# Shaping a minibinder interface on a Uma2 family endonuclease

## The starting interface

The starting design was a 63-residue helical minibinder that met its target, a Uma2 family endonuclease from *Nonomuraea typhae*, mainly through a loop and the helix following it. Every structure and binding effect described here came from computation rather than experiment.

Target sequence: MSAAQDWHGPYTANDLADEFRFPSDQGFWELEEGYPVMSPWHGMDHDGAIVDLRRVLEAAAEKAGADVHISMIRINTAEGGSRVPDLSVVDGEAQRAARRAKATTMDAADVILVVEFVSPSNVARDHVTKRREYARSGIPYYWIVDLEPVPAITALTLHGTEYALQCKAEGDDELVVEKPFAVRISPVRLAEG

Starting binder sequence: MKLSEEQKEEVIEFAREELGSVEDPLFRINLLGQLRAYARVSGRFSTLTDEQIREVVEEIKRR

Co-folded model of the target and the binder:
Amino acid sequence: MSAAQDWHGPYTANDLADEFRFPSDQGFWELEEGYPVMSPWHGMDHDGAIVDLRRVLEAAAEKAGADVHISMIRINTAEGGSRVPDLSVVDGEAQRAARRAKATTMDAADVILVVEFVSPSNVARDHVTKRREYARSGIPYYWIVDLEPVPAITALTLHGTEYALQCKAEGDDELVVEKPFAVRISPVRLAEG
Amino acid sequence: MKLSEEQKEEVIEFAREELGSVEDPLFRINLLGQLRAYARVSGRFSTLTDEQIREVVEEIKRR
């Protein structure tokens, strides 16, 4: 057995806590197949839209009687990935168990929906990579939110190992879905932020 | 400009009300960005600078 083969193994989510190796002053760190990538902090328009969407999803989940938790959480994803989606809807009991265990992450198996807001600096390449990664992780629902040039929400649902379009809404149109629970939202209202 | 201890406690309580159990390690990712967003949307503490919000976040992490 060679120690050299173990020396350069991929990073884990716990490794990212080292502030000297992974400084957090300009953003937060993720793992893509075990390799670190830095995600810059969002601008103020995105932050407001994220808060507004969280509130809409919380109200919808409550109305549906769904036992879920909705927030920003570090998720262990496929093939040594570690992601911090803008919002995650996770199983409520799993979230409570993670808190009791003092966990810093949750596994993708407990994640119901991931929401990512598009950044101008990482539009196409990031979403192709994340779309595949979340699908391989078995996450049933994935929403992509664009705030520019026309606000839009693309809702995807998992079929096998790939996402398929569930529905899409743009501008003043309404996104209307019944899964994972009933939600009705107009993308333009998120952009009002 | 540094927040007083009383001001920090007020902002921490606001964070607990809006974000939930921020003392749990699970919910500490990007506390700066989250707290900034909630302060702006609520209209409370919207004049805090990023440095003042960081001061609160560091206090939360110490607890």

In the binder's loop, D24 formed a salt bridge with target R99, while L26, F27, I29 and N30 covered a patch including target M72, I73, V84 and M106. The binder's second helix lay along target M44, D47 and V51, and E18 in its first helix paired with target R55. Each mutant was compared with the parent sequence, the best design up to that point. All swaps were in the binder.

## The loop and the second helix

The first mutant combined I29M, in the loop against target M72 and V84, with A37V, in the second helix against target D47. Predicted binding was improved, and it became the parent sequence. M29 reached target A17 and R74, V37 stayed on target D47, and binder P25 gained contact with target K102. The longer, flexible methionine may have let the loop settle differently, although either swap could have been responsible.

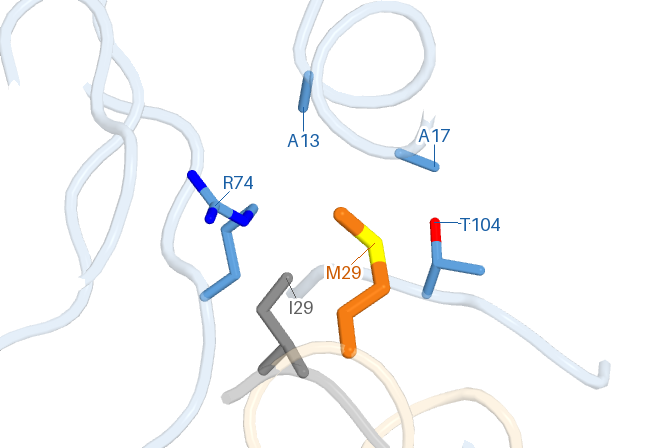
I29M near target A13, A17, R74 and T104, with the old binder overlaid on the new pose and, as in all close-ups, the old side chain gray, the new one orange and target residues blue. In every panel, a dashed line is a polar contact in that particular model; the text goes by what most predictions agree on, which may be fewer bonds.

D24W replaced the loop aspartate paired with target R99, and L32N replaced a second-helix leucine resting on target S24 and W41. The calculation strongly disfavored this mutant and could not place it reliably. Losing a charge pair and a hydrophobic contact together was a plausible cause.

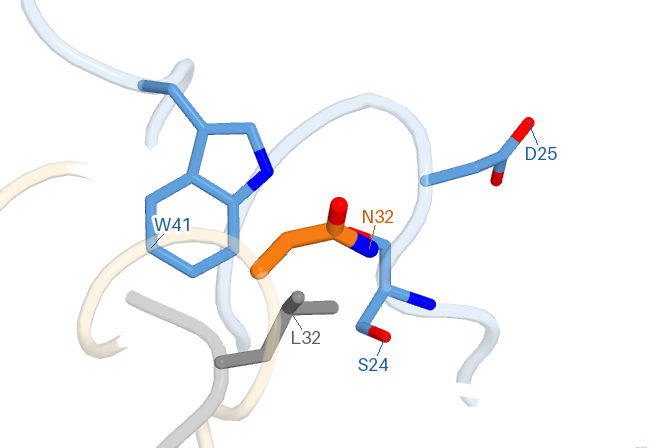
L32N with target S24, D25 and W41.

Next, L26P was paired with Q34D. Binder L26 had nestled against target I73, T105 and M106, with a backbone hydrogen bond to A103, while Q34 lay on target M72. Predicted binding was much weaker, and the pose was again uncertain. Proline restricts the backbone and lacks an amide hydrogen, which could have disrupted the loop, but the aspartate may also have contributed.

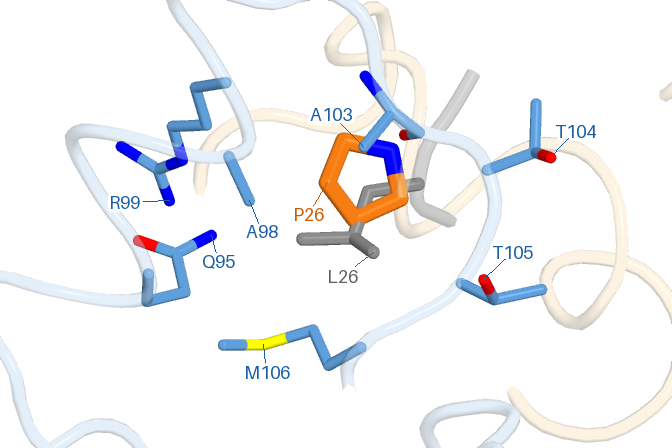
L26P with target Q95, A98, R99 and A103 through M106.

R40Q removed a second-helix arginine that leaned on target M44. Predicted binding was essentially unchanged, and the parent sequence was retained. The glutamine only grazed target M44 and D47, suggesting that the arginine contributed little at this stage.

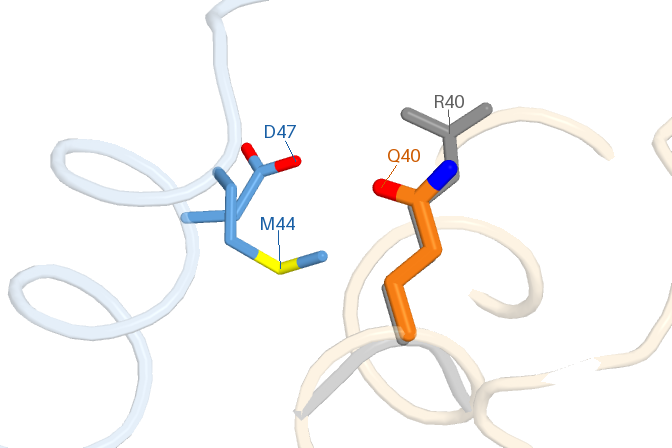
R40Q with target M44 and D47.

Q34K and V41G both altered the second helix, where Q34 touched target M72 and V41 pressed against target D47, G48 and V51. Predicted binding was much stronger, and both swaps were carried forward. K34 kept the contact with target M72 and added a hydrogen bond to its backbone, whereas G41 made almost no contact. Binder E18 gained a salt bridge to target R54, M29 reached target T104, and N30 hydrogen-bonded to target R74. Removing the valine may have relieved crowding between the helices, though its effect could not be separated from the lysine's.

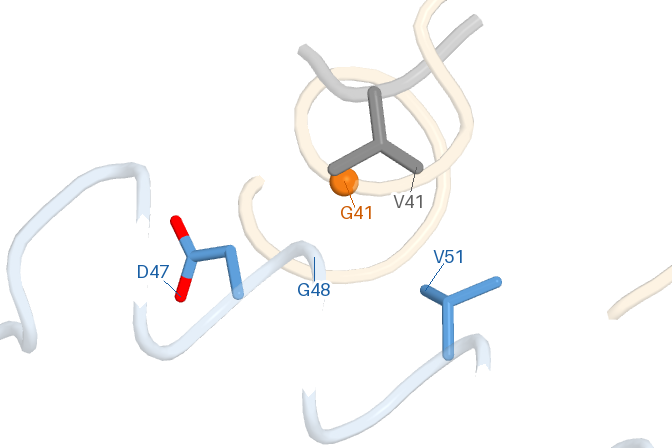
V41G with target D47, G48 and V51.

## The loop and its flanking helices

L26W enlarged the loop leucine seated among target I73, T105 and M106. Predicted binding was sharply reduced, and the swap was dropped. The tryptophan spread onto target Q95, A98 and R99, but the backbone bond to target A103 disappeared, as did binder K34's bond to target M72. The ring was probably too large for the leucine's seat, and broader contact did not compensate.

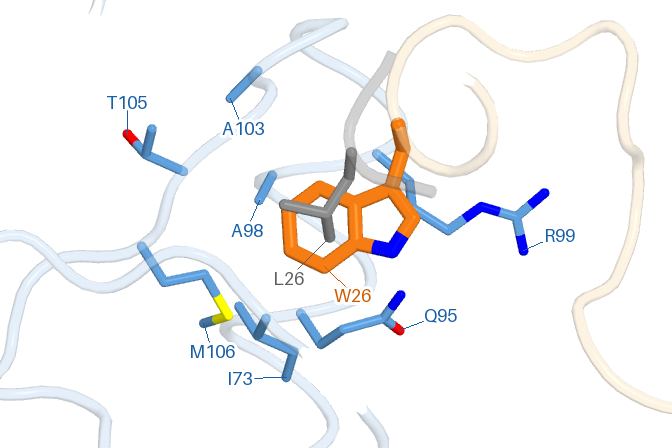
L26W with target I73, Q95, A98, R99, A103, T105 and M106.

E18I removed the glutamate paired with target R54, while L32M changed a leucine that now only skimmed target S24 and D25. The calculation disfavored the combination. M32 reached target W41 and I18 kept a backbone hydrogen bond with target R54, but the salt bridge was gone, along with binder N30's bond to target R74. These polar losses may have outweighed the new packing.

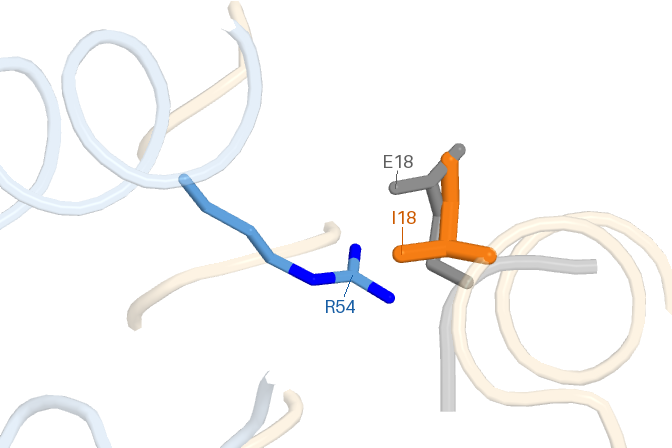
E18I with target R54.

Two loop swaps followed: P25Q, beside target K102 and T104, and F27H, against target H69 and R99. This mutant was predicted to bind far more weakly than the parent sequence. Q25 kept the proline's partners, but H27 left those of the phenylalanine and only brushed target S71 and M72. A more flexible loop, a smaller and more polar ring, or both could have been at fault.

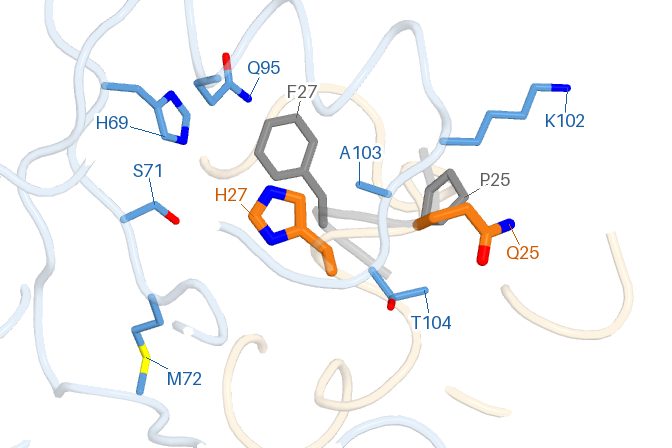
P25Q and F27H with target H69, S71, M72, Q95, K102, A103 and T104.

L26E put a charge on the residue facing target I73, T105 and M106, and S46P changed a serine in a later binder loop that touched target M44. Predicted binding fell steeply. E26 touched only target T104 and lost the backbone bond to target A103, while P46 found no lasting partner. A carboxylate probably suited the leucine's largely nonpolar site poorly, although the proline could have added to the cost.

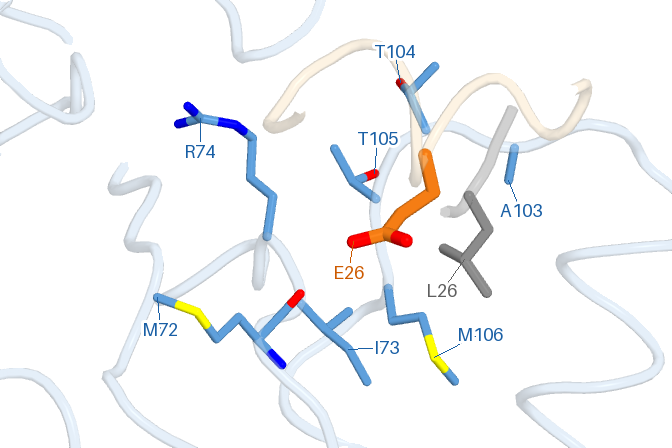
L26E with target M72, I73, R74 and A103 through M106.

L32F introduced an aromatic ring where the leucine had made glancing contact with target S24 and D25. It was favored by the calculation and became the parent sequence. F32 rested against target S24 and W41, and binder R40 gained a salt bridge to target D47, although binder R36 lost its hydrogen bond to the backbone of target H42. The broad ring likely filled space beside the tryptophan that leucine had left open.

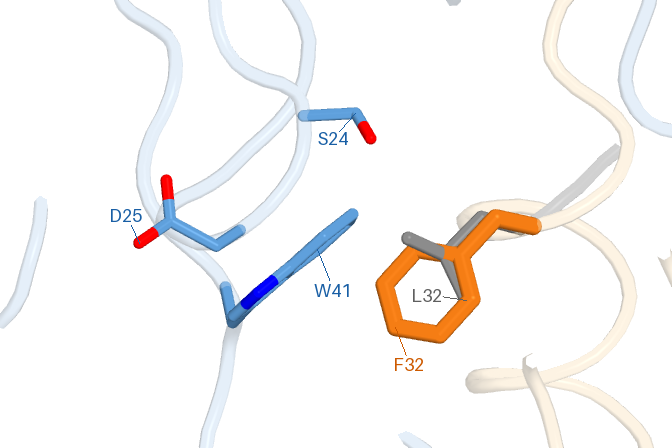
L32F with target S24, D25 and W41.

E18L changed the first-helix glutamate that held target R54 through a salt bridge and a backbone hydrogen bond. Predicted binding was reduced. The leucine kept the hydrogen bond and lay against the arginine but could not pair with its charge. Together with the earlier isoleucine mutant, this suggested that the negative charge mattered.

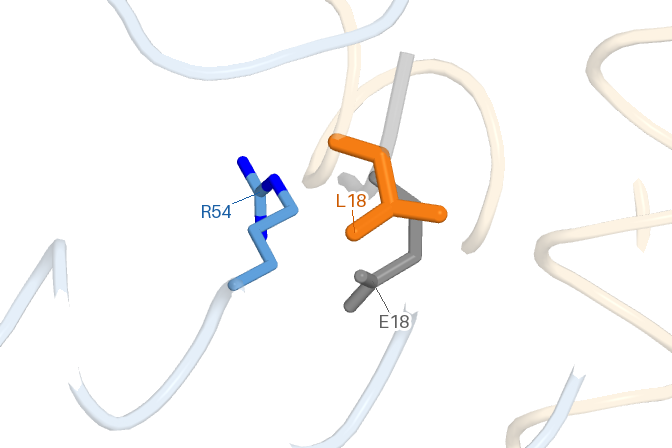
E18L with target R54.

In the loop, M29A shortened the side chain lying on target R74 and T104, and N30I replaced an asparagine that touched target F28 and hydrogen-bonded to target R74. The result was weaker predicted binding. I30 met target F28, M72, I73 and V84, but A29 scarcely reached target T104, and binder R40 lost its salt bridge. The extra hydrophobic contact apparently did not repay the loss of both links to target R74.

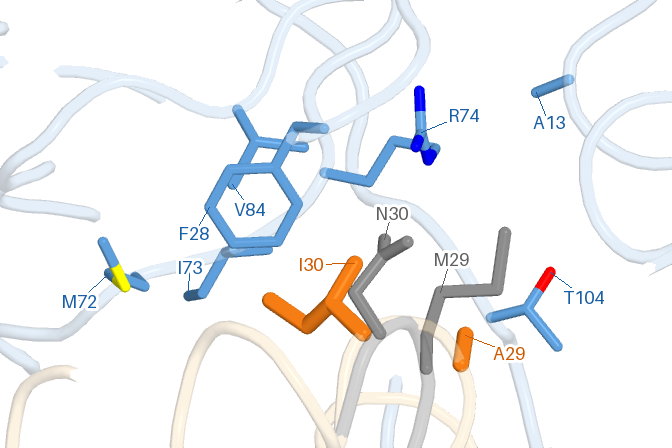
M29A and N30I with target A13, F28, M72, I73, R74, V84 and T104.

## The second and third helices

R54M changed the binder's own R54, a third-helix residue hydrogen-bonded to target S24. The calculation preferred the parent sequence. Methionine made only faint contact with the serine, so the lost hydrogen bond was the likely cost. A positive charge may also have suited the nearby target E19 and D25.

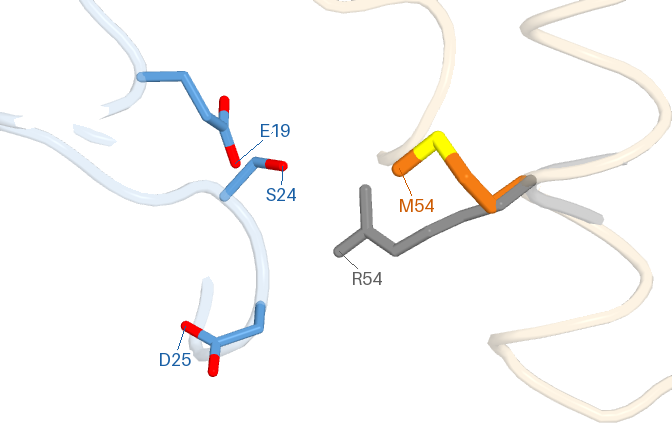
Binder R54M with target E19, S24 and D25.

G41A added a methyl group to a residue that had hardly met target D47, G48 and V51. Predicted binding was much weaker. A41 contacted target D47, and binder R40 lost its salt bridge to that aspartate. Alanine usually stabilizes a helix better than glycine, so the result pointed to a lack of room at the interface, consistent with the earlier gain from the mutant that removed valine here.

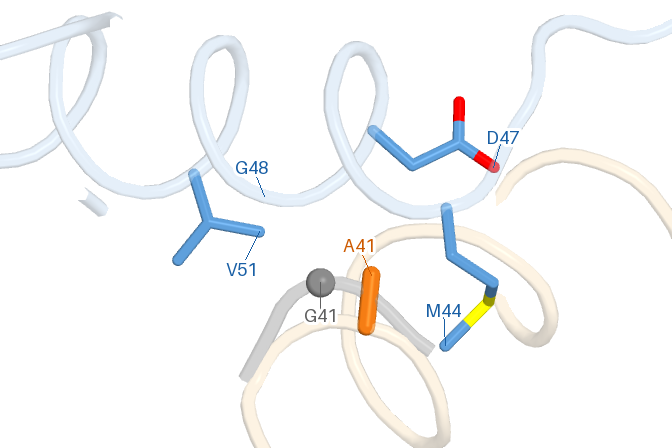
G41A with target M44, D47, G48 and V51.

R36T shortened an arginine lying against target W41, and S42D added a charge at a serine loosely adjacent to target V51 and R55. The pair was strongly disfavored by the calculation. D42 formed a salt bridge with target R55, and binder R54 formed one with target D25. However, T36 left the tryptophan, and binder R40 lost both target M44 and D47. The new charge pairs seemingly could not offset a poorer fit along the second helix.

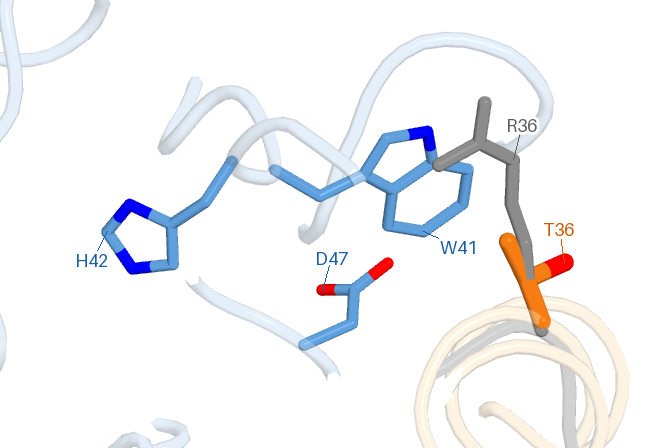
R36T with target W41, H42 and D47.

## The center of the loop

F27W enlarged the ring lying against target H69 and R99. Predicted binding was reduced. The tryptophan touched target S71 instead, while binder P25 lost target T104 and binder R40 lost its salt bridge. Since histidine had also left the original partners, phenylalanine appeared to be the best match of the three in size and polarity.

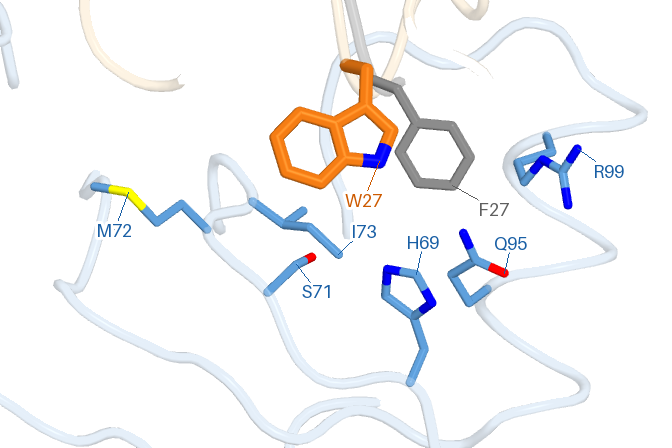
F27W with target H69, S71, M72, I73, Q95 and R99.

P25I replaced the proline resting on target K102 and T104. The calculation disfavored it by a wide margin. Isoleucine kept both partners, but binder L26 lost target I73, and binder N30 lost target F28 and R74. As glutamine had also preserved the local contacts in a disfavored mutant, proline's value probably lay in shaping the loop.

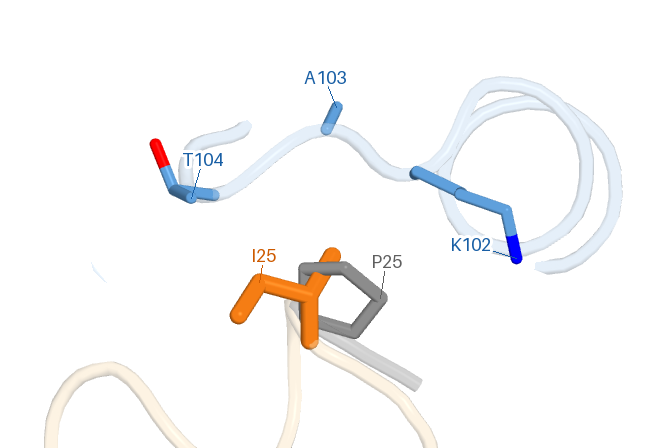
P25I with target K102, A103 and T104.

L26N and F27H made two neighbors more polar, the leucine against target I73, T105 and M106 and the phenylalanine against target H69 and R99. Predicted binding was greatly reduced. N26 hydrogen-bonded to the backbone of target R74 and T104 but gave up target A103, T105 and M106, while H27 made only slight contacts. The new hydrogen bonds were probably a poor exchange for hydrophobic burial, though neither swap was tested alone.

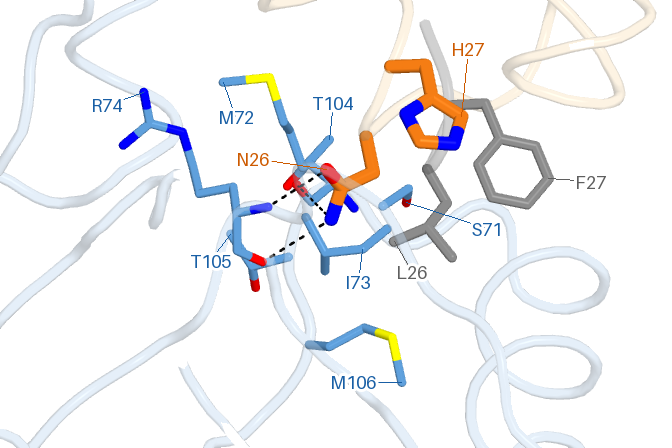
L26N and F27H with target S71 through R74 and T104 through M106.

## What the target wants from a binder

The best design overall was the mutant that introduced L32F, which also carried I29M, Q34K, A37V and V41G. Its modelled interface was confident, and its predicted binding was much stronger than that of the starting design.

Final binder sequence: MKLSEEQKEEVIEFAREELGSVEDPLFRMNLFGKLRVYARGSGRFSTLTDEQIREVVEEIKRR

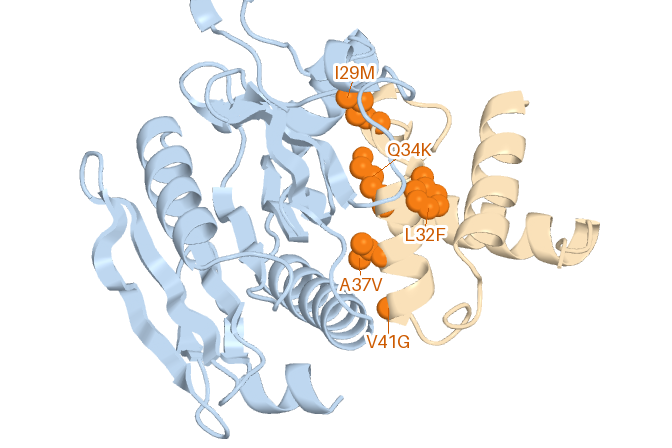
The final complex, with the target pale blue, the binder pale orange and side chains that differ from the start shown as orange spheres.

The predictions favored a closely fitted hydrophobic loop: proline at binder position 25 to set its shape, leucine at 26 against target I73, T105 and M106, and phenylalanine at 27 against target H69 and R99. Along the second helix, they favored phenylalanine at 32 beside target W41 and glycine at 41 facing target D47, G48 and V51. Around this core, they preferred an acidic residue at binder position 18 for target R54 and arginine at binder position 54 for target S24.

Binder D24, M29, N30, K34, R36 and V37 also belonged to the favored interface, but were changed only in pairs, leaving their individual worth uncertain. Binder R40 tolerated glutamine, though only before its salt bridge had formed.

The predictions argued against bulkier or polar residues at binder positions 26 and 27, replacing the proline at 25, and adding even a methyl group at 41. New hydrogen bonds, salt bridges and wider contact did not improve predicted binding when they came at the expense of the existing fit.